Fitting a minibinder to the loops of a HAD family hydrolase

A binder for this site on a HAD family hydrolase from Chloroflexota faces a mixed chemical problem. The target's loops set acidic and basic side chains close to aromatic rings and aliphatic groups, so one small surface presents both charge and grease. The binder is a helical protein of 73 residues. Every structure and outcome here comes from computation, and none from an assay.

Target sequence: MRLKIFFDVDYTILAVDNSLRPGTRDTFEKLISDGHDVYIWSGVGLRNAEIRHHDLQDLVSGVYRKPIQNYVAGLLEFDVPHWPDFVIDDYPEIVETFGGVVCQPYYFRSASDDEMERIYGIISEFAETGESAQVGYRAATNGRPPTQE

Starting binder: SAVMELIRLYRAVQKGELNGEQRAYFKQLFRVIFSRIVAKKAAGEPYTPEERELLRILKKKFPGSKELKELLQ

Structure prediction before any mutation:
């Protein structure tokens, strides 16, 4: 299944010092190779400069503001033109809304951090089967608009 | 102080007690305060007692962090 996958920025792909979480580029490349679209969003605002700094601009299909409450209505309010099929975030509420993975927060640089590999495995499992038993996976509580039952 | 507020917010994050707005504020405050601590280290300036307490709390949670170890030296 082709997914529109939304990654949060702070403490999901970037540490407190703006360093990139190990495996982020590799994961984005693999997701695109699998036929998915990768998007970035943040409650802080548009993070185009950070995406460009890490040379990720060619892997990302869009950069948006993330709603911090009223998540479904927030898509319209912030001109997000795609339904998030799968959300990666360290905060559970938005993940539980759309479905996705609640990830371990990435605060400090750690070369041994392997959370992005785990996230990729969960996405792949979901794309094949529609679910995952892995820790942090959450099924969506809100229905997709008219393209899904 | 701002640092004590960050400590309280960090503890609340660990307990799952922040809403989306509070979490967004936590993320910004954390970046600002940590950037200030890094600048103090680079300049050779002493930390406040609150900044040192924050670093010790974080080091306990992330004992393998090279960054925190260097900041505490």
């Amino acid at each position: 299944m082709r997914l529109k996958i939304f990654f949060d920025v702070d403490y999901t792909i970037l540490a407190v010092d703006n360093s990139l979480r190990p495996g982020t580029r590799d994961t984005f490349e693999k997701l695109i190779s699998d036929g998915h679209d990768v998007y970035i969003w943040s409650g802080v605002g548009l993070r185009n400069a950070e995406i460009r700094h890490h040379d990720l601009q060619d892997l990302v299909s869009g950069v948006y503001r993330k709603p911090i409450q009223n998540y479904v209505a927030g898509l319209l309010e912030f001109d997000v033109p795609h339904w998030p099929d799968f959300v990666i975030d360290d905060y559970p509420e938005i993940v539980e809304t759309f479905g996705g993975v609640v990830c371990q927060p990435y605060y400090f640089r750690s070369a041994s951090d392997d959370e992005m590999e785990r996230i990729y495995g969960i996405i792949s499992e979901f794309a094949e089967t529609g679910e995952s038993a892995q820790v942090g996976y959450r099924a969506a509580t809100n229905g997709r608009p008219p393209t899904q039952e | 102080s701002a640092v004590m507020e960050l400590i309280r917010l960090y503890r609340a994050v660990q307990k799952g007690e922040l809403n989306g707005e509070q979490r967004a504020y936590f993320k910004q405050l954390f970046r600002v305060i940590f950037s200030r601590i890094v600048a103090k280290k680079a300049a050779g300036e002493p930390y406040t007692p609150e900044e040192r307490e924050l670093l010790r709390i974080l080091k306990k949670k992330f004992p393998g962090s090279k960054e925190l170890k260097e900041l505490l030296q």

The binder's second helix supplies most of the starting contacts. Each variant is built on the current lead, initially this starting design, and compared with it.

The first variant combines Glu21Pro and Arg23Ile. Glu21 rests against target Ile68, while Arg23 lies on target Tyr91 and forms a salt bridge with Asp90. The swaps render the binder far less potent in the prediction, and no reliable binding arrangement emerges. Proline may disturb the helix, and isoleucine cannot pair with an acid, but the two effects cannot be separated.

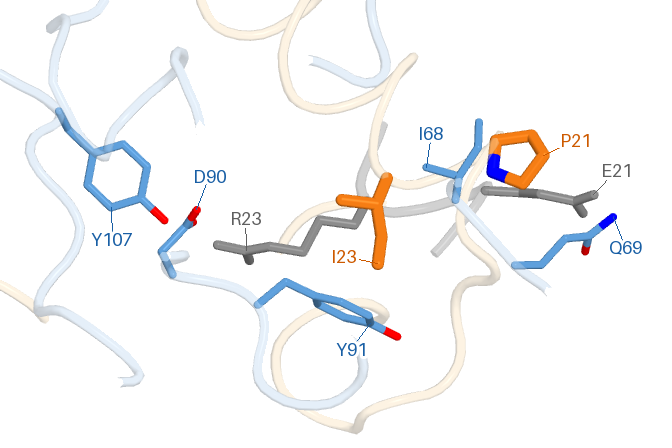
Arg23Ile and Glu21Pro near target Ile68, Asp90 and Tyr91, with old side chains gray, new ones orange and target residues blue. The close-ups each come from a single predicted structure, whose polar contacts are dashed; the text follows the consensus of the predictions, so the two can differ.

Phe26Ile and Glu67Pro alter a ring touching target Tyr107 and an acid paired with target Arg109. Predicted binding deteriorates sharply. Ile26 has no lasting contact, Pro67 only grazes Arg109, and the binder's Arg23 loses its salt bridge. Isoleucine probably lacks the ring's reach, and proline may also strain the fourth helix.

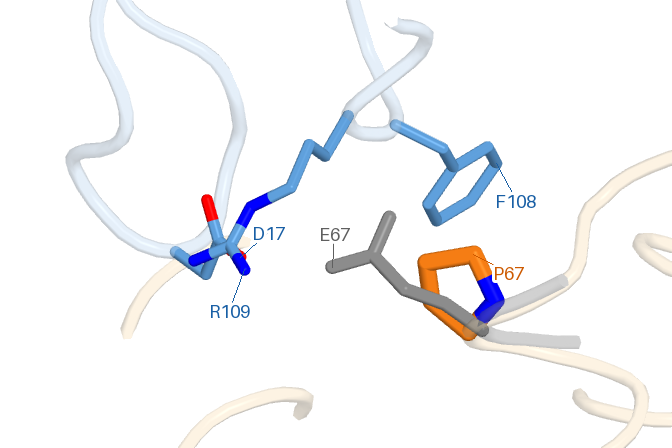
Glu67Pro beside target Asp17, Phe108 and Arg109.

Phe26Leu comes with Phe30Ser, which replaces a ring nestled among target Tyr11, Val16, Tyr107 and Phe108. This variant is expected to lose much of its affinity. The model cannot place it with confidence, plausibly because removing both rings leaves that hydrophobic patch poorly covered.

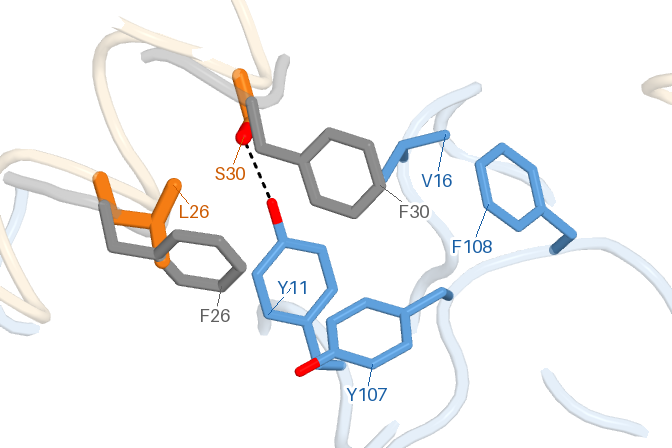
Phe30Ser and Phe26Leu facing target Tyr11, Val16, Tyr107 and Phe108.

Ala24Val enlarges a residue that just brushes target Ile68, and Ile57Val trims one with no stable target contact. Together they render the binder more potent in the model, and this variant becomes the current lead. Val24 now meets target Gly43 and Val44, while the binder's Arg23 trades Asp90 for target Glu93 and Tyr71. Valine plausibly fills a small gap, although an indirect contribution from position 57 remains possible.

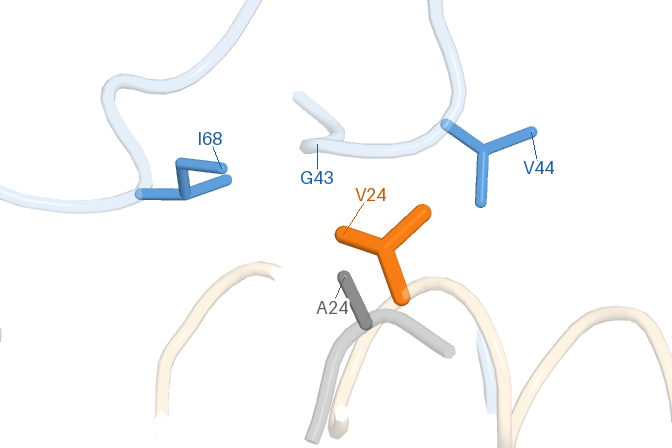
Ala24Val beside target Gly43, Val44 and Ile68.

Val13Met and Val24Leu lengthen two valines, the first at the fringe of target Tyr91 and Tyr107, the second against Gly43 and Val44. Computed binding deteriorates greatly, with no dependable placement. Leucine may overfill the space that valine occupies, or methionine may crowd the tyrosines.

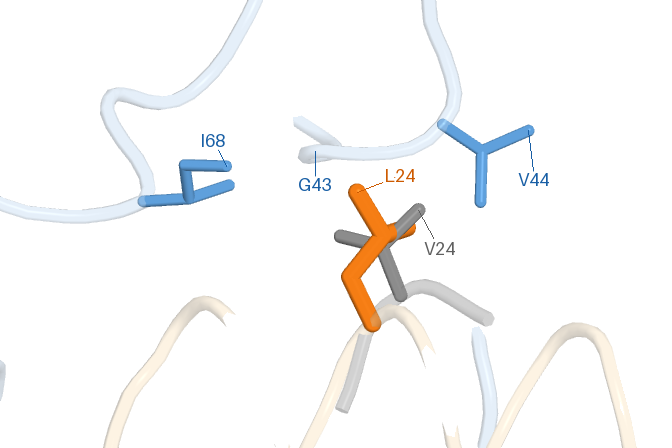
Val24Leu near target Gly43, Val44 and Ile68.

Phe26Thr, Phe30Glu and Phe34Trp change three rings on one helical face, which between them cover target Tyr11, Val16, Tyr107 and Phe108. The variant is predicted to lose a great deal of affinity, and its position on the target becomes uncertain. Burying glutamate among hydrophobic groups is a likely cost, and the result says little about the tryptophan alone.

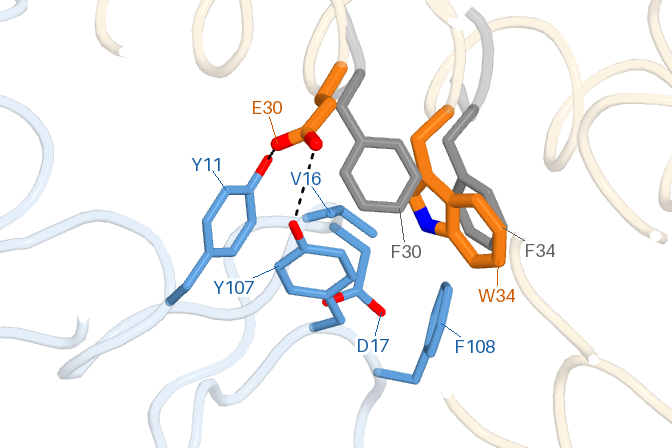
Phe30Glu and Phe34Trp near target Tyr11, Val16, Tyr107 and Phe108.

Val24Ile adds a carbon beside target Gly43 and Val44, and Phe30Tyr adds a hydroxyl to the ring in the hydrophobic patch. These swaps render the binder far less potent by prediction. No convincing complex forms in the model, perhaps because the hydroxyl finds neither room nor a hydrogen-bond partner.

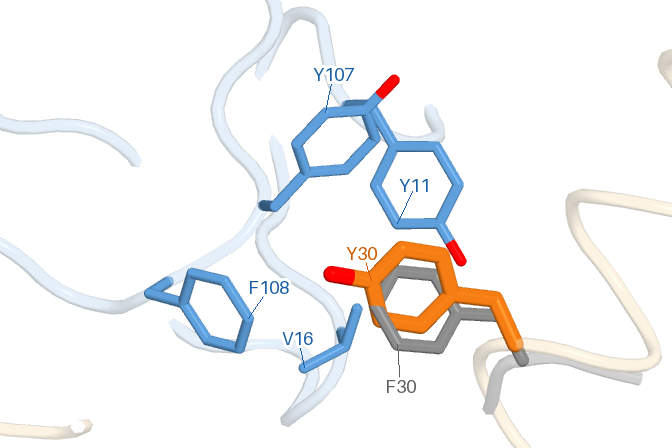
Phe30Tyr among target Tyr11, Val16, Tyr107 and Phe108.

The next variant joins Ala12Gly, Arg31Lys and Phe62His. Ala12 makes no regular target contact, Arg31 pairs with target Asp10 near the like-charged Arg47, and the loop residue Phe62 touches target Tyr107 and Phe108. Modelled binding improves, and all three swaps enter the current lead. Lys31 keeps the salt bridge, lies against target Asp10, Tyr11 and Val16, and hydrogen bonds to Asn18. His62 retains both aromatic neighbors, and the binder's Phe26 gains target Tyr11. The slimmer lysine may let the helix seat more closely, though no swap is tested alone.

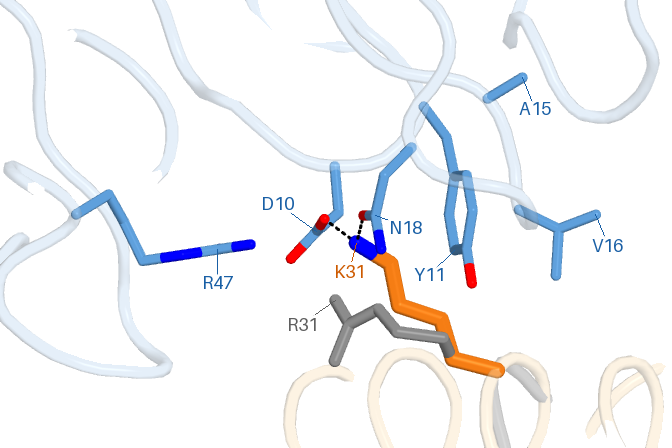
Arg31Lys beside target Asp10, Tyr11, Val16, Asn18 and Arg47.

Val24Ile returns alongside Leu58Met and His62Ile. Val24 sits against target Gly43 and Val44, Leu58 against Phe108, and His62 against Tyr107 and Phe108. The variant is expected to lose affinity. Ile24 additionally reaches target Ile68 and Met58 reaches Tyr107, but Ile62 leaves Tyr107 and the binder's Glu21 leaves Ile68. Added contacts need not mean a better fit, and a flat ring may suit position 62 better. Since this complex holds together with Ile24, suspicion for the earlier collapse shifts toward Phe30Tyr.

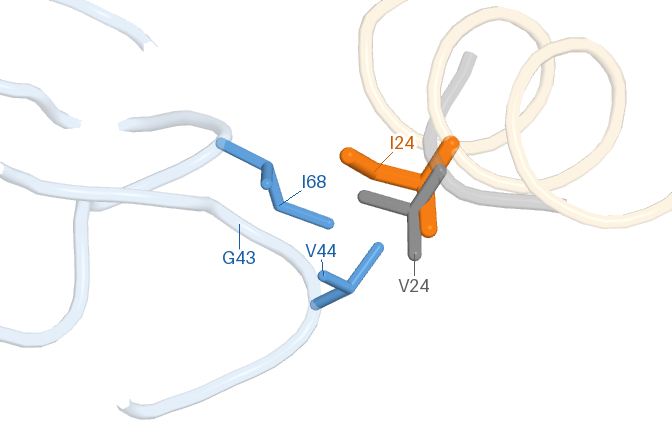
Val24Ile near target Gly43, Val44 and Ile68.

Arg23Lys and Phe34Tyr modify a base that touches target Tyr91 and pairs with Glu93, and a ring lying on target Val16 and Phe108. They render the binder neither more nor less potent in the prediction, so the current lead stays. Both new residues keep the same partners, suggesting that these positions accept close chemical relatives.

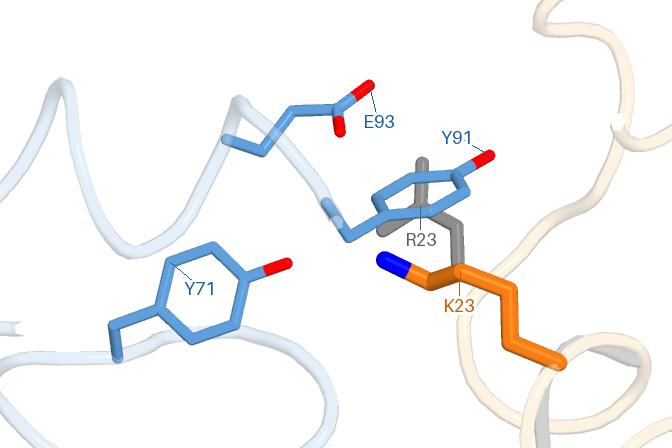
Arg23Lys near target Tyr71, Tyr91 and Glu93.

Lys27Tyr, Phe30Leu and Glu67Trp come next. Lys27 forms salt bridges with target Asp8 and Asp90, Phe30 fills the hydrophobic patch, and Glu67 pairs with target Arg109. Predicted binding deteriorates. Tyr27 hydrogen bonds to Asp90 but makes neither salt bridge, and Leu30 no longer reaches target Phe108. Trp67 spreads over target Val16, Asp17, Phe108 and Arg109, which apparently cannot compensate for the lost charges and the smaller residue at 30.

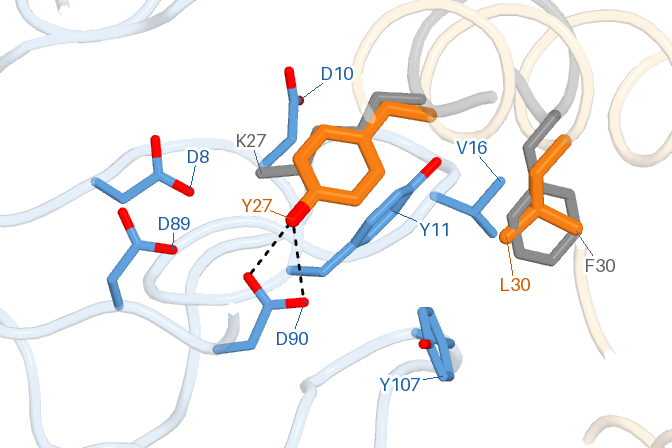
Lys27Tyr and Phe30Leu near target Asp8, Asp10, Tyr11, Val16, Asp90 and Tyr107.

Phe30Tyr is now paired with Leu68Trp, enlarging two residues that both touch target Phe108. This variant is predicted to lose affinity heavily, and it has no well-defined docking position. Either the hydroxyl or the bulky indole could crowd the patch.

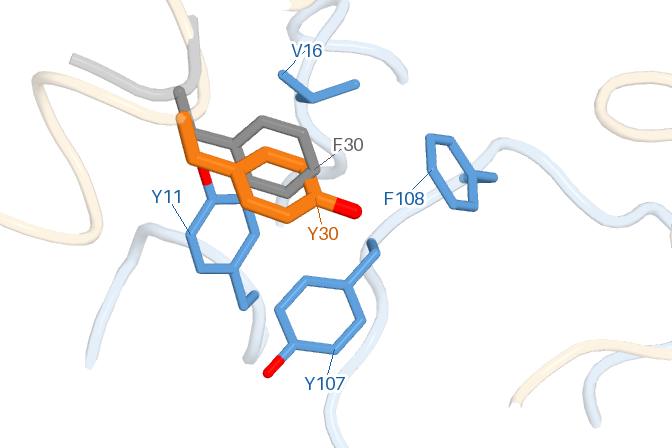
Phe30Tyr facing target Tyr11, Val16, Tyr107 and Phe108.

Val13Trp accompanies Phe30Tyr, changing a residue at the edge of target Tyr91 and Tyr107 as well as the central ring. The pair renders the binder far less potent in the model, again without a trustworthy placement. Tyr30 has now given this result with three different companions, which implicates the hydroxyl without isolating it.

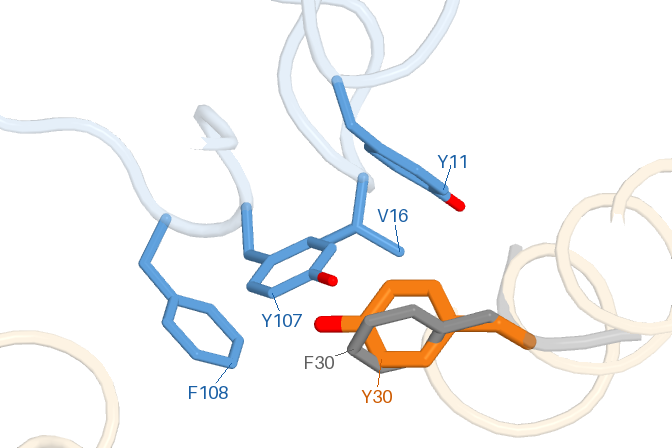
Phe30Tyr, with the variant laid onto the earlier design's pose, among target Tyr11, Val16, Tyr107 and Phe108.

Arg23Glu and Lys31Val remove two positive charges, paired respectively with target Glu93 and Asp10. Computed binding remains comparable, and the current lead is kept. Glu23 still lies on target Tyr91, despite sitting near the like-charged Asp90, while Val31 only skims Tyr11 and Val16. The binder's Tyr10 gains target Tyr107, and its Gly20 backbone bonds to Tyr91. These gains may offset the losses, or the two salt bridges may contribute little.

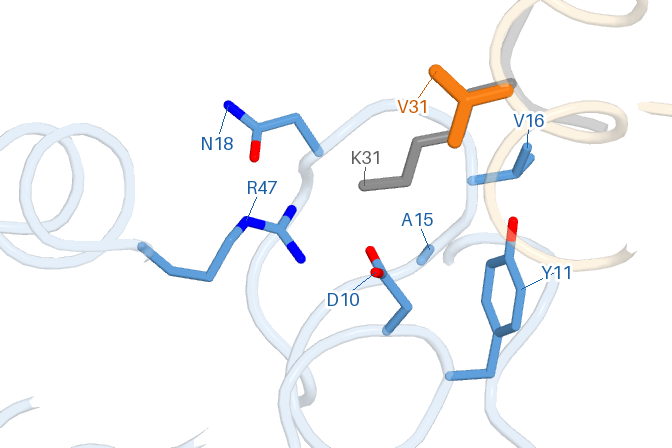
Lys31Val near target Asp10, Tyr11, Val16, Asn18 and Arg47.

Phe34Trp enlarges the ring on target Val16 and Phe108, while Glu67Val removes an acid paired with target Arg109 but close to Asp17. The variant is expected to gain affinity and becomes the current lead. Trp34 keeps both neighbors, Val67 leans on Arg109, and the binder's Tyr10 meets target Tyr107, although Lys27 gives up its bonds to target Asp90 and the Asp10 backbone. A broader ring and relief of repulsion from Asp17 are both plausible causes.

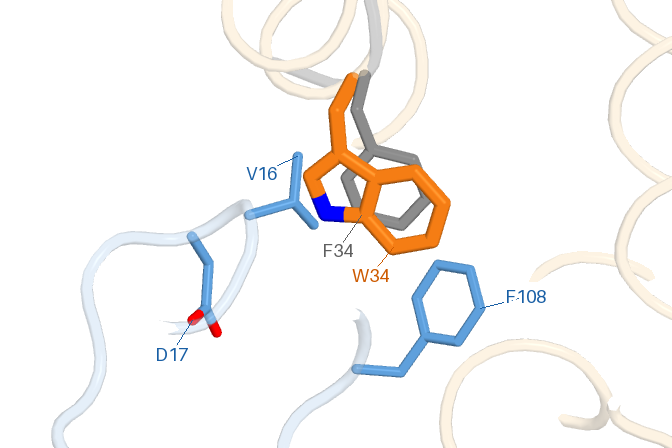
Phe34Trp beside target Val16, Asp17 and Phe108.

Phe26Ala and Leu58Val shrink residues touching target Tyr11 and Tyr107, and target Phe108, respectively. They render the binder much less potent by prediction. Val58 still reaches Phe108, but Ala26 has no persistent contact, so uncovering the two tyrosines is a likely cost.

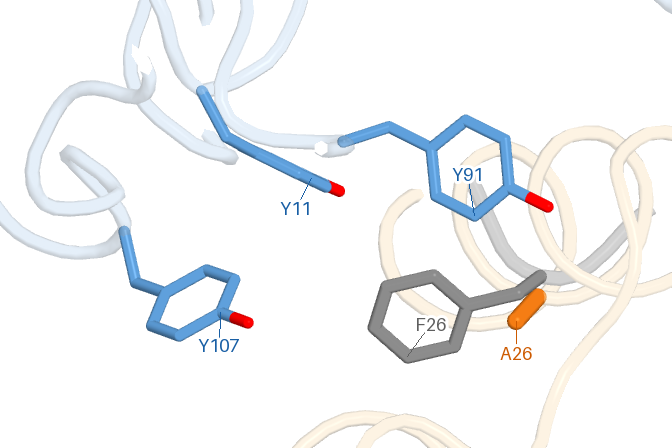
Phe26Ala near target Tyr11, Tyr91 and Tyr107.

Gly20Trp and Leu58Ser replace a glycine skirting target Ile68 and the leucine on target Phe108. Modelled binding deteriorates severely. Trp20 contacts target Ile68 and Gln69, hydrogen bonding to the latter, but the binder's Val24 leaves Gly43 and Val44. The indole may lever the helix away, while serine, though still touching Phe108, offers it little hydrophobic surface.

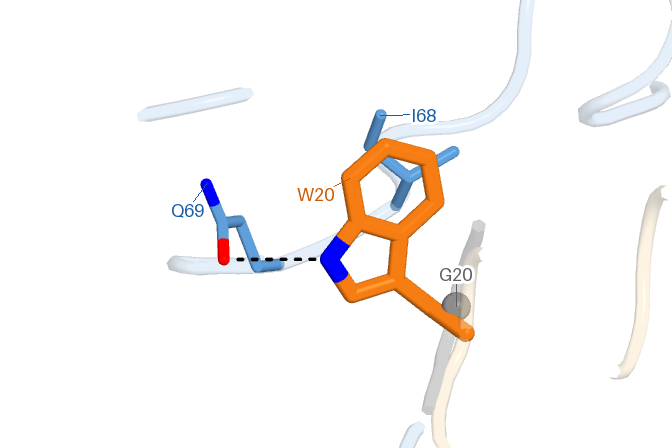
Gly20Trp beside target Ile68 and Gln69.

Val13Tyr, Arg23Phe and Phe30Trp put large rings where the old residues brush target Tyr107, lie on Tyr91 and fill the hydrophobic patch. This variant is predicted to lose much of its affinity. Tyr13 hydrogen bonds to target Asp90, Phe23 touches Asp90 and Tyr91, and Trp30 keeps all four neighbors. However, the binder's Phe26 loses both its tyrosines and its Tyr10 loses Tyr107, suggesting that the added bulk displaces existing packing.

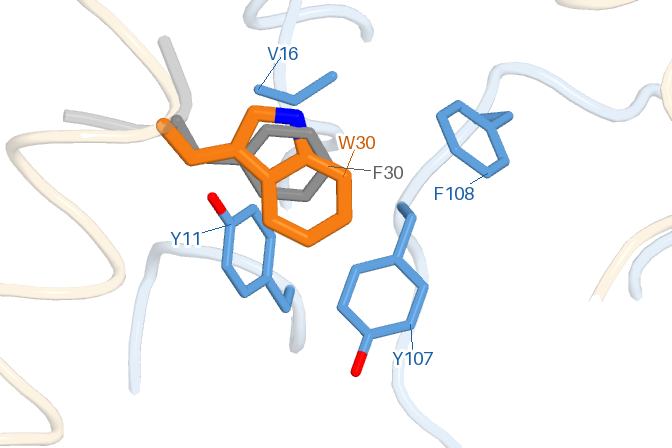
Phe30Trp among target Tyr11, Val16, Tyr107 and Phe108.

The best design overall carries Ala12Gly, Ala24Val, Arg31Lys, Phe34Trp, Ile57Val, Phe62His and Glu67Val. Its predicted binding is far better than the start's, and its interface is modelled with confidence.

Final binder: SAVMELIRLYRGVQKGELNGEQRVYFKQLFKVIWSRIVAKKAAGEPYTPEERELLRVLKKKHPGSKVLKELLQ

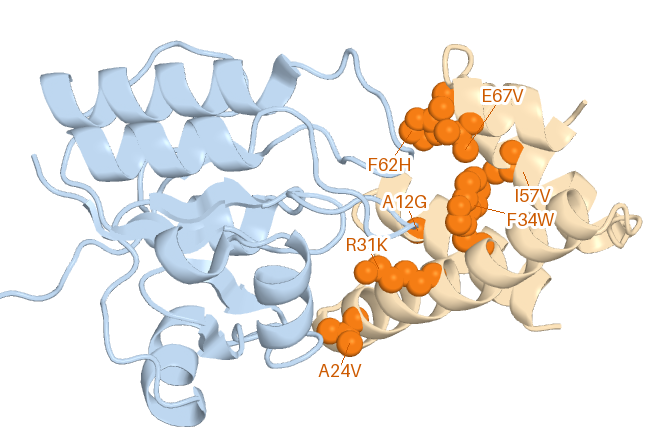
The whole final complex, with the target pale blue, the binder pale orange and side chains that differ from the start as orange spheres.

The predictions favor a closely fitted hydrophobic face against target Tyr11, Val16, Tyr107 and Phe108. Phenylalanines at binder positions 26 and 30 appear to form its center, since every variant replacing either fares worse, though always alongside other swaps. Around them, the favored choices are an aromatic residue at 34, tryptophan in the best design, a flat ring at 62, and leucines at 58 and 68. Valine at 24 suits target Gly43 and Val44, and neutral valine at 67 can lie against Arg109 without bringing an acid near Asp17.

Among the charges, the predictions favor keeping Lys27 toward target Asp8, while the salt bridges from binder positions 23 and 31 appear more negotiable. They weigh against polar groups or extra bulk at 30, smaller residues at 26 and 58, larger ones than valine at 13 and 24, tryptophan at 20, and prolines in the contacting helices.